# Side-chain replacements in a nanobody against a DUF192 protein

The target was a DUF192 domain-containing protein from Xanthomonadales.

Target sequence: MRVGGIYRDDQCVVPCVWRAASWWERARGLLGRPALRQGEGLLIEPCASVHTFWMGYPIDLAFLDADDRVVRTCTGVLPWRARASRGACKTLELPVGALEALSLAPGDQCTWQAS

Starting nanobody, numbered sequentially along the chain: DVQLVESGGGLVQPGGSLRLSCAASGFTSSDYYQGWFRQAPGKEREFIGTIYLRSGEIWYAVSEKGRFTISRDNSKNTLYLQMNSLRPEDTAVYYCARIKLYGRQIPESYWGQGTLVTVSS

In silico complex, binder last:
């Protein structure tokens, strides 16, 4: 699974983001790895819906369209939840509190770039 | 042509009980979680509990543990939600869904139309 950063206005706002793009990467995700820390994320593409079943901690979510524009954010999504966004092509999972810390909001354009 | 139909909703007094039913038809695979969700006015849809149809294993949301019980009747292809000790905050539209999971993703989901449960004096 490739690693990179999320960039907004040419600034790296999340420096350590794994990209799950192949079918087996999307199936595995971060299974067997520690919870995301601040500065980390998981970008799943294609992805318009995610679940938090069997998770032990909350997460933040950003849904992105094909142009890397944020179309929906969900803060503090508790375990045993599902979130989706009509029009999303990608989903960015972040540690809880990251959306607020970055002021990441609908309309922002956030592009993943390989490191 | 797949379909999920919820029934059994209605008005119930606090402390009362209600059993919801979800009849499934047209599905050709058992590789689904079938479960119950609810949505109170002004709130996001909330998970209640699910069964994995292939294994029969059941999971509940931690907040609902002990009051709600999921069961099924395979001969009728029907999932039940037994709700006991109902409170006014349980007032919501209750939805049945079949959901296919793939890692973190939900590649397929099918939802019923919902059945209204009102808990009021």
């Amino acid at each position: 699974m490739r690693v990179g950063g999320i960039y907004r206005d040419d600034q790296c706002v999340v420096p350590c983001v794994w990209r799950a793009a192949s079918w087996w990467e999307r199936a595995r995700g971060l299974l067997g790895r520690p919870a995301l820390r601040q500065g980390e994320g998981l970008l799943i593409e294609p992805c318009a819906s995610v679940h938090t079943f069997w998770m032990g901690y909350p997460i933040d979510l950003a849904f992105l369209d094909a142009d890397d524009r944020v179309v929906r954010t969900c803060t503090g999504v508790l375990p045993w939840r599902a979130r989706a966004s009509r029009g999303a092509c990608k989903t960015l999972e972040l540690p809880v509190g990251a959306l607020e810390a970055l002021s990441l909001a609908p309309g922002d354009q956030c592009t993943w770039q390989a490191s | 042509d797949v379909q999920l139909v919820e029934s059994g909703g209605g008005l119930v007094q606090p402390g009362g009980s209600l059993r919801l039913s979800c009849a499934a038809s047209g599905f050709t695979s058992s590789d689904y979680y079938q479960g119950w969700f609810r949505q109170a006015p002004g709130k996001e849809r909330e998970f209640i509990g699910t069964i994995y149809l292939r294994s029969g294993e059941i999971w509940y949301a931690v907040s609902e543990k002990g009051r709600f019980t999921i069961s099924r009747d395979n001969s009728k292809n029907t999932l039940y939600l037994q709700m006991n000790s109902l409170r006014p905050e349980d007032t919501a539209v209750y939805y049945c869904a079949r959901i296919k999971l793939y890692g973190r993703q939900i590649p397929e989901s099918y939802w019923g139309q919902g059945t209204l449960v009102t808990v009021s004096s």

None of these binders was made or assayed, and all structures and binding effects are predictions.

## The CDR3 loop along the target's strands

With I106L, the binder was predicted to grip the target far more loosely than the starting design, which served as the current lead. Binder I106 had packed against target V50 and H51 while its backbone hydrogen-bonded to S49. The candidate could not be placed reliably on the target. Since leucine is equally large and similarly hydrophobic, isoleucine's branching close to the backbone probably mattered.

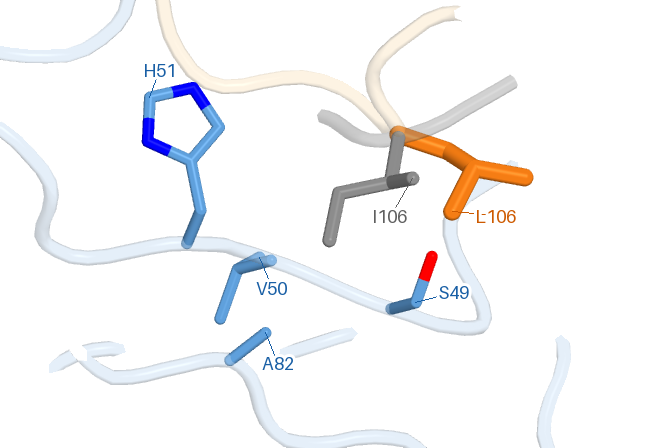
I106L, with the old side chain gray, the new one orange, and target S49, V50, H51 and A82 blue. In every panel, a dashed line is a polar contact in that particular model; the description keeps to bonds found in a majority of the models.

G103K sharply reduced predicted binding relative to the current lead. The backbone of binder G103 had hydrogen-bonded to target H51, and the lysine variant yielded no dependable complex. A long, charged side chain may not have fitted where glycine had none.

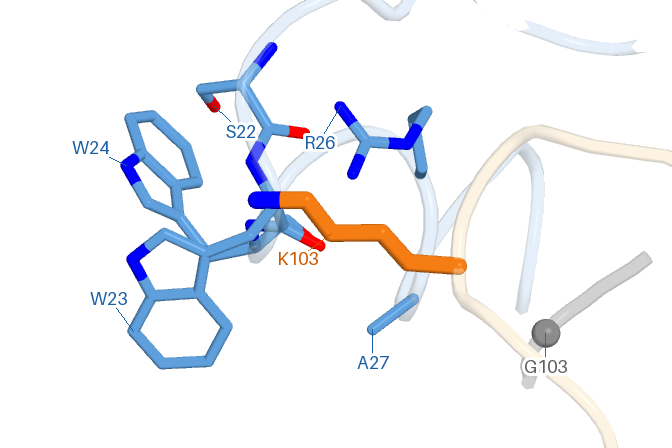
G103K, overlaid on the lead's pose, near target W23, W24, R26 and A27.

In the presence of R104Q, modelled binding appeared diminished. Binder R104 had lain against target I44, V50 and M55, paired its backbone with that of H51, and formed a salt bridge with E93. The candidate's placement was uncertain, but the shorter, neutral glutamine could not have supplied that charge pairing, a likely reason for the loss.

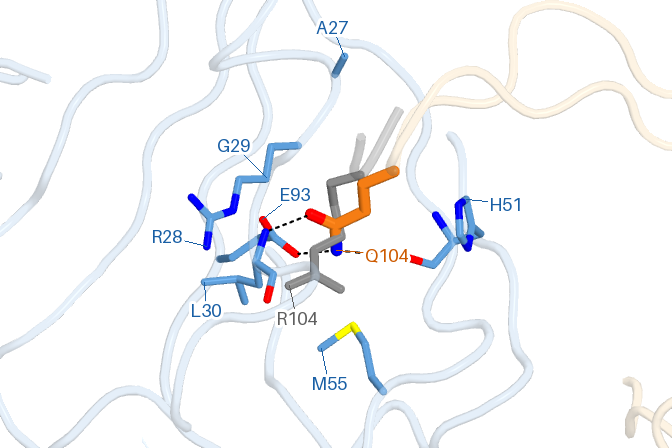
R104Q among target residues including L30, H51, M55 and E93.

## CDR2 and the target's loop tryptophans

As long as W59M was included, the binder was expected to underperform the current lead. Binder W59 had rested against target W54 and W80, whereas no trustworthy arrangement emerged with methionine. A thin, flexible chain presumably covered these rings less well than a broad indole.

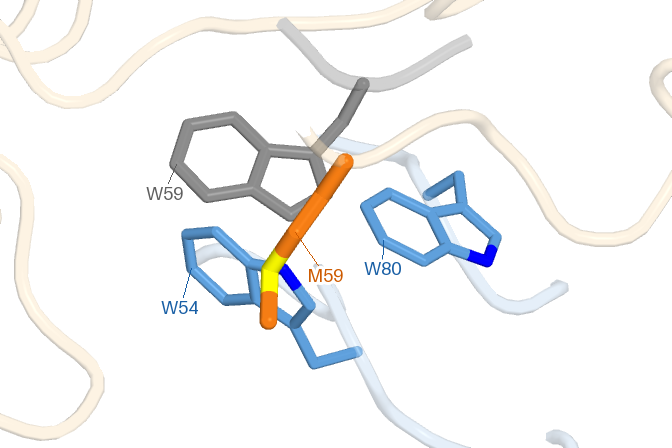
W59M beside target W54 and W80.

## CDR3 at the target's helix and aromatic patch

Once Y102T was made, the computed hold on the target was far looser than the current lead's. Binder Y102 had packed against the target's helical residues W23, R26 and A27 and hydrogen-bonded to the W23 backbone. The candidate gave no reliable binding mode, and threonine was probably too small and polar to cover this surface.

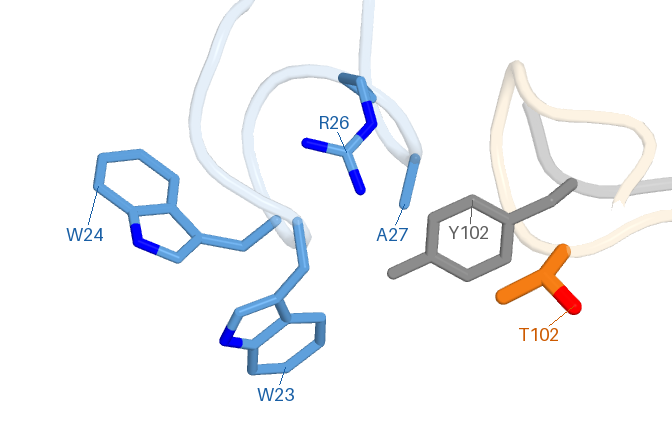
Y102T, overlaid on the lead's pose, with target W23, W24, R26 and A27.

L101F did essentially nothing to predicted binding, and the current lead kept its leucine. Both side chains lay against target H51, F53 and W54, suggesting that this aromatic patch accepted either a branched hydrocarbon or a nonpolar ring.

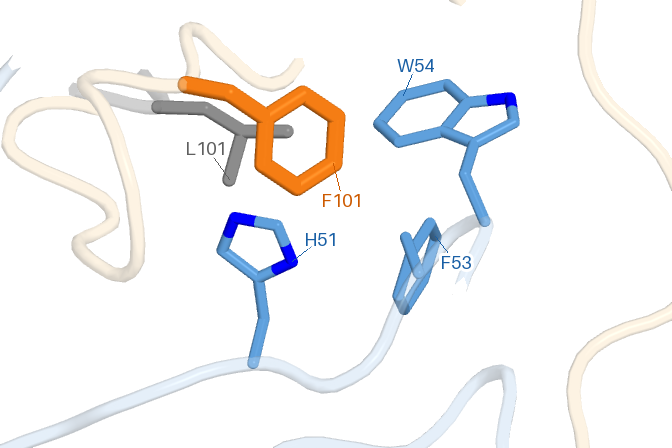
L101F facing target H51, F53 and W54.

With G103D present, modelled binding appeared greatly diminished. The complex was too uncertain to show whether the binder's backbone hydrogen bond to target H51 survived. Both charges had now fared poorly here, which pointed to limited space or a need for glycine's flexibility more than to the sign of the charge.

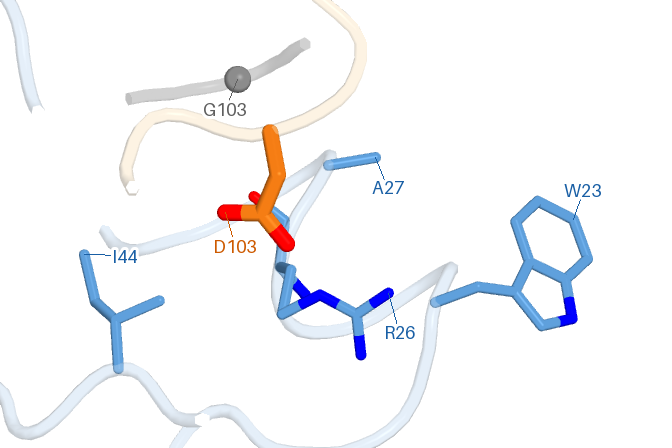
G103D, overlaid on the lead's pose, near target W23, R26, A27 and I44.

The candidate carrying Y102F was predicted to track the current lead closely and was not kept. Phenylalanine still packed against target W23 and A27 but gave up the R26 contact and the hydrogen bond to the W23 backbone. The tyrosine hydroxyl therefore seemed to contribute little overall.

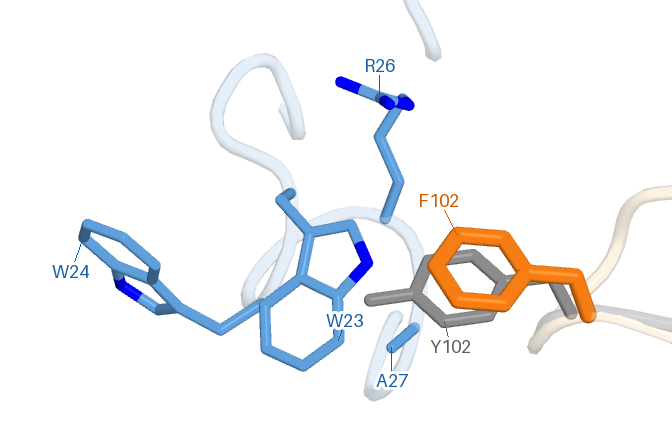
Y102F alongside target W23, W24, R26 and A27.

After Y102N, the binder was expected to hold the target far more weakly than the current lead did. Tyrosine's contacts with target W23, R26 and A27 gave way to a poorly defined complex. As with threonine, the ability to form hydrogen bonds apparently could not compensate for lost nonpolar surface.

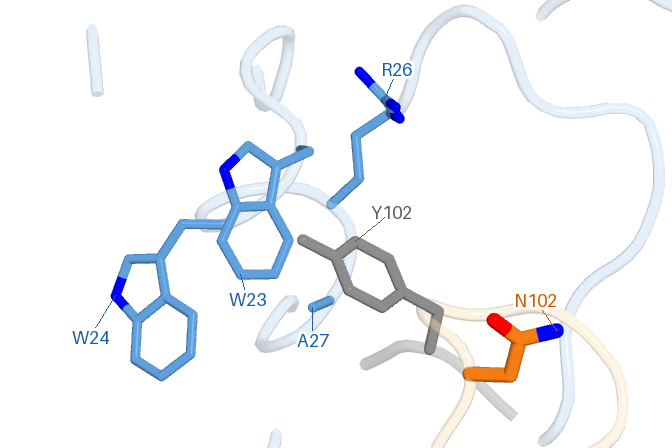
Y102N shown with target W23, W24, R26 and A27.

Y102L improved predicted binding, and this candidate became the current lead. Like phenylalanine, leucine contacted target W23 and A27 without tyrosine's hydrogen bond. Together, the replacements at binder position 102 suggested that the helix needed a sizeable hydrophobic partner, aromatic or not. The contacts did not explain leucine's advantage over phenylalanine.

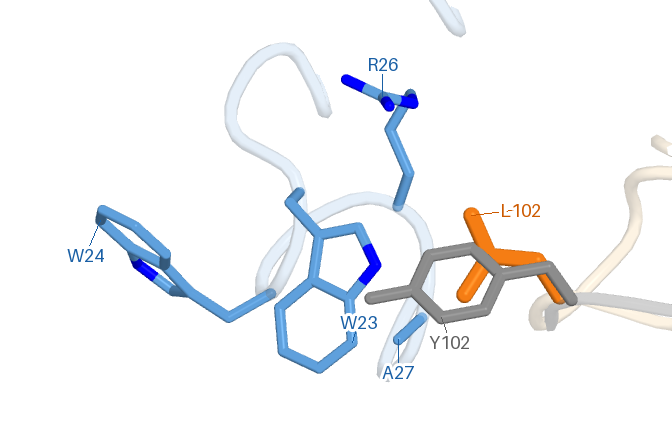
Y102L next to target W23, W24, R26 and A27.

When I99L was added to Y102L, computed binding appeared enhanced, and both replacements were carried forward. Binder residue 99 packed against target F53 before and after. Elsewhere, binder framework residue F47 gained a contact with F53, while binder E44 lost a salt bridge to target R81. Leucine's shape may have let the binder close more snugly around F53, outweighing the lost ion pair.

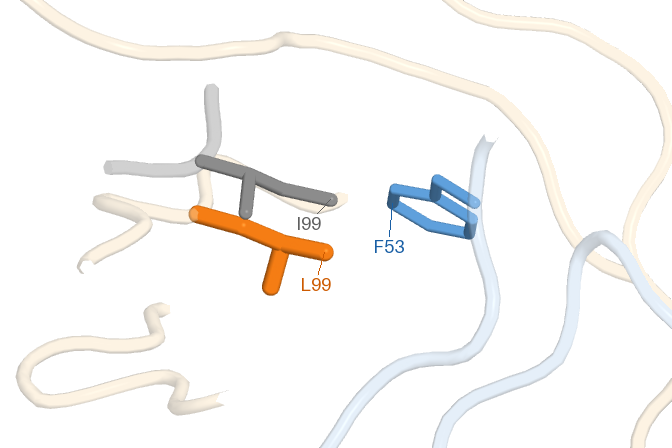
I99L beside target F53.

With L101Y included, the binder was predicted to fall far short of the current lead. Tyrosine retained leucine's contacts with target H51, F53 and W54, but binder L99 no longer packed against F53. Phenylalanine had been tolerated here in the starting design, so the hydroxyl was the likely cause, either crowding the patch or being costly to bury.

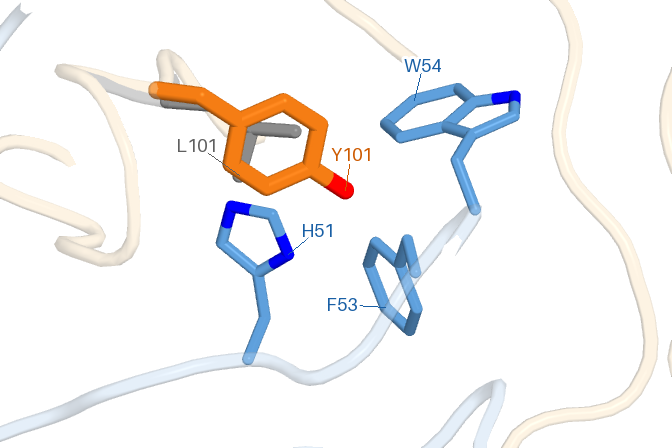
L101Y with target H51, F53 and W54.

## The CDR2 contact with target W54 and W80

Once W59I was made, the modelled grip was looser than the current lead's. Isoleucine still touched target W54 and W80, as tryptophan had, so the contact partners alone did not account for the decline. Taken with W59M, the result suggested that hydrophobicity was insufficient and that a broad aromatic face suited these rings better.

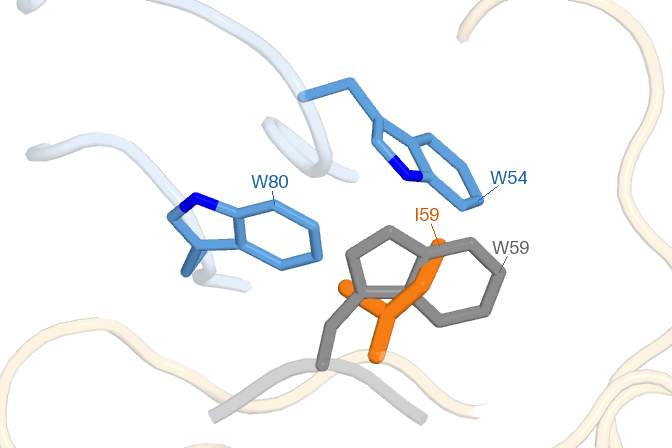
W59I near target W54 and W80.

## CDR3 around target R26

Q105Y reduced predicted binding relative to the current lead. Binder Q105 had hydrogen-bonded to target R26 and the P46 backbone while packing against R26, I44 and C47. Tyrosine kept only the packing with R26 and C47, although binder R104 gained packing against target H51. The bulky ring probably fitted poorly and offered nothing in place of the polar contacts.

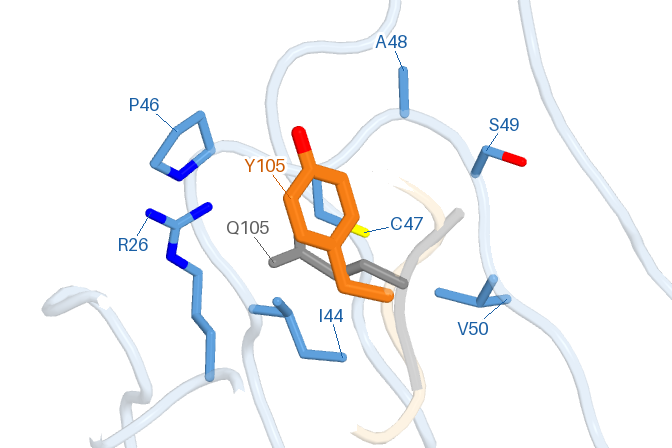
Q105Y among target residues including R26, I44, P46 and C47.

In the presence of P107E, computed binding appeared enhanced, and the replacement joined I99L/Y102L in the current lead. Binder P107 had made no consistent contact with the target. Glutamate only grazed target W23 and R26, and binder Q105 stopped packing against R26, so direct contacts did not explain the gain. A negative charge near that arginine, or release of proline's backbone constraint, may have helped.

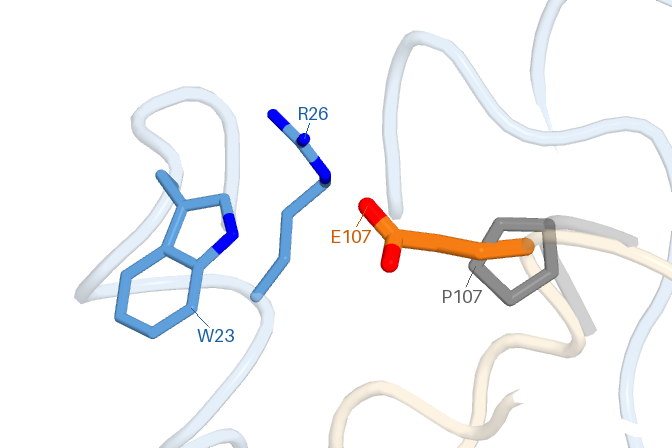
P107E with target W23 and R26.

As long as it carried G103L, the binder was expected to trail the current lead by a wide margin. The backbone hydrogen bond to target H51 persisted, and leucine added packing against target A27 and R28. Since positive, negative and nonpolar side chains had all been costly, the loop seemed to depend on glycine's small size or conformational freedom.

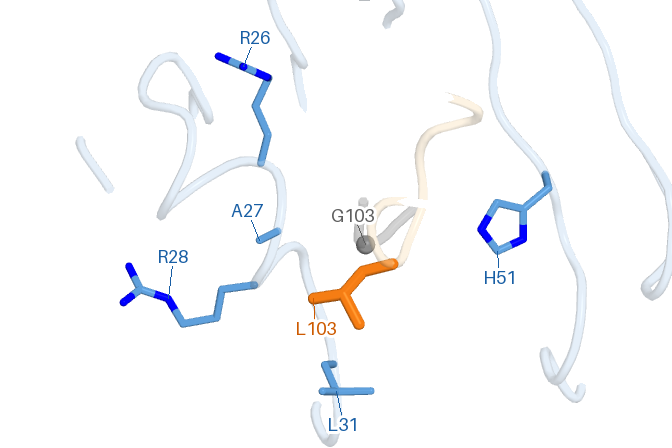
G103L amid target R26, A27, R28, L31 and H51.

With Q105T, the binder was predicted to grip about as tightly as the current lead, which stayed unchanged. Threonine kept the contact with target C47 but lost the hydrogen bonds to R26 and the P46 backbone. Binder E107 meanwhile gained a salt bridge with target R26, which may have offset those losses.

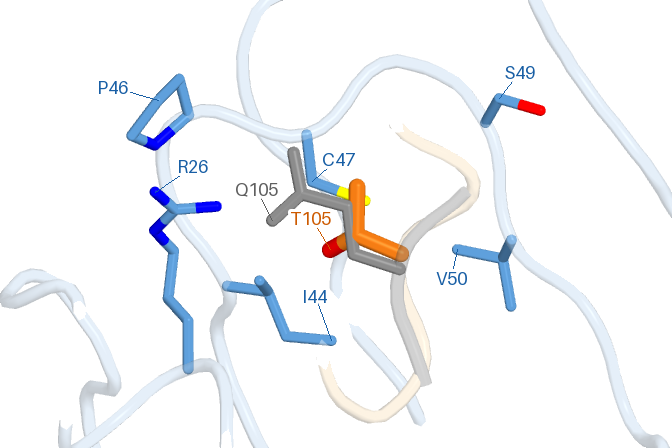
Q105T near target residues including R26, P46 and C47.

## The interface as a whole

The best design was I99L/Y102L/P107E. It was predicted to bind far better than the starting design, with moderate confidence in the modelled interface.

Final sequence: DVQLVESGGGLVQPGGSLRLSCAASGFTSSDYYQGWFRQAPGKEREFIGTIYLRSGEIWYAVSEKGRFTISRDNSKNTLYLQMNSLRPEDTAVYYCARLKLLGRQIEESYWGQGTLVTVSS

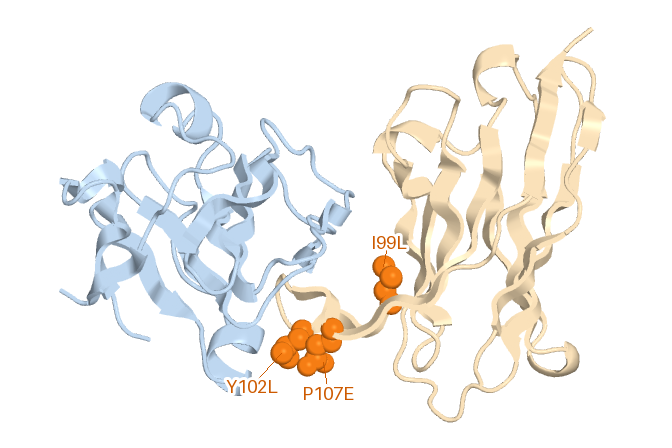
The final complex, with the target pale blue, the binder pale orange and the I99L/Y102L/P107E side chains as orange spheres.

The predictions favored a CDR3 that hydrogen-bonded through its backbone to target S49 and H51, using glycine at binder position 103, arginine at 104 and isoleucine at 106. The arginine also paired with target E93. Around this core, the target's aromatic residues were best met by nonpolar surfaces: binder L99 and L101, with framework F37 and F47, gathered around target F53, while binder W59 covered target W54 and W80. Binder Y33 added contact with target W54, and binder E44 formed a salt bridge with target R83.

At the target's helix, the predictions favored a sizeable hydrophobic residue at binder position 102, with leucine the best of those tried. They preferred glutamate to proline at 107 and, with that glutamate present, accepted glutamine or threonine at 105. They argued against adding a side chain at 103, removing the charge at 104, placing small polar residues at 102, using tyrosine at 101 or 105, or giving up the indole at 59. Even leucine and isoleucine were not interchangeable, since the same swap improved predicted binding at 99 and greatly weakened it at 106.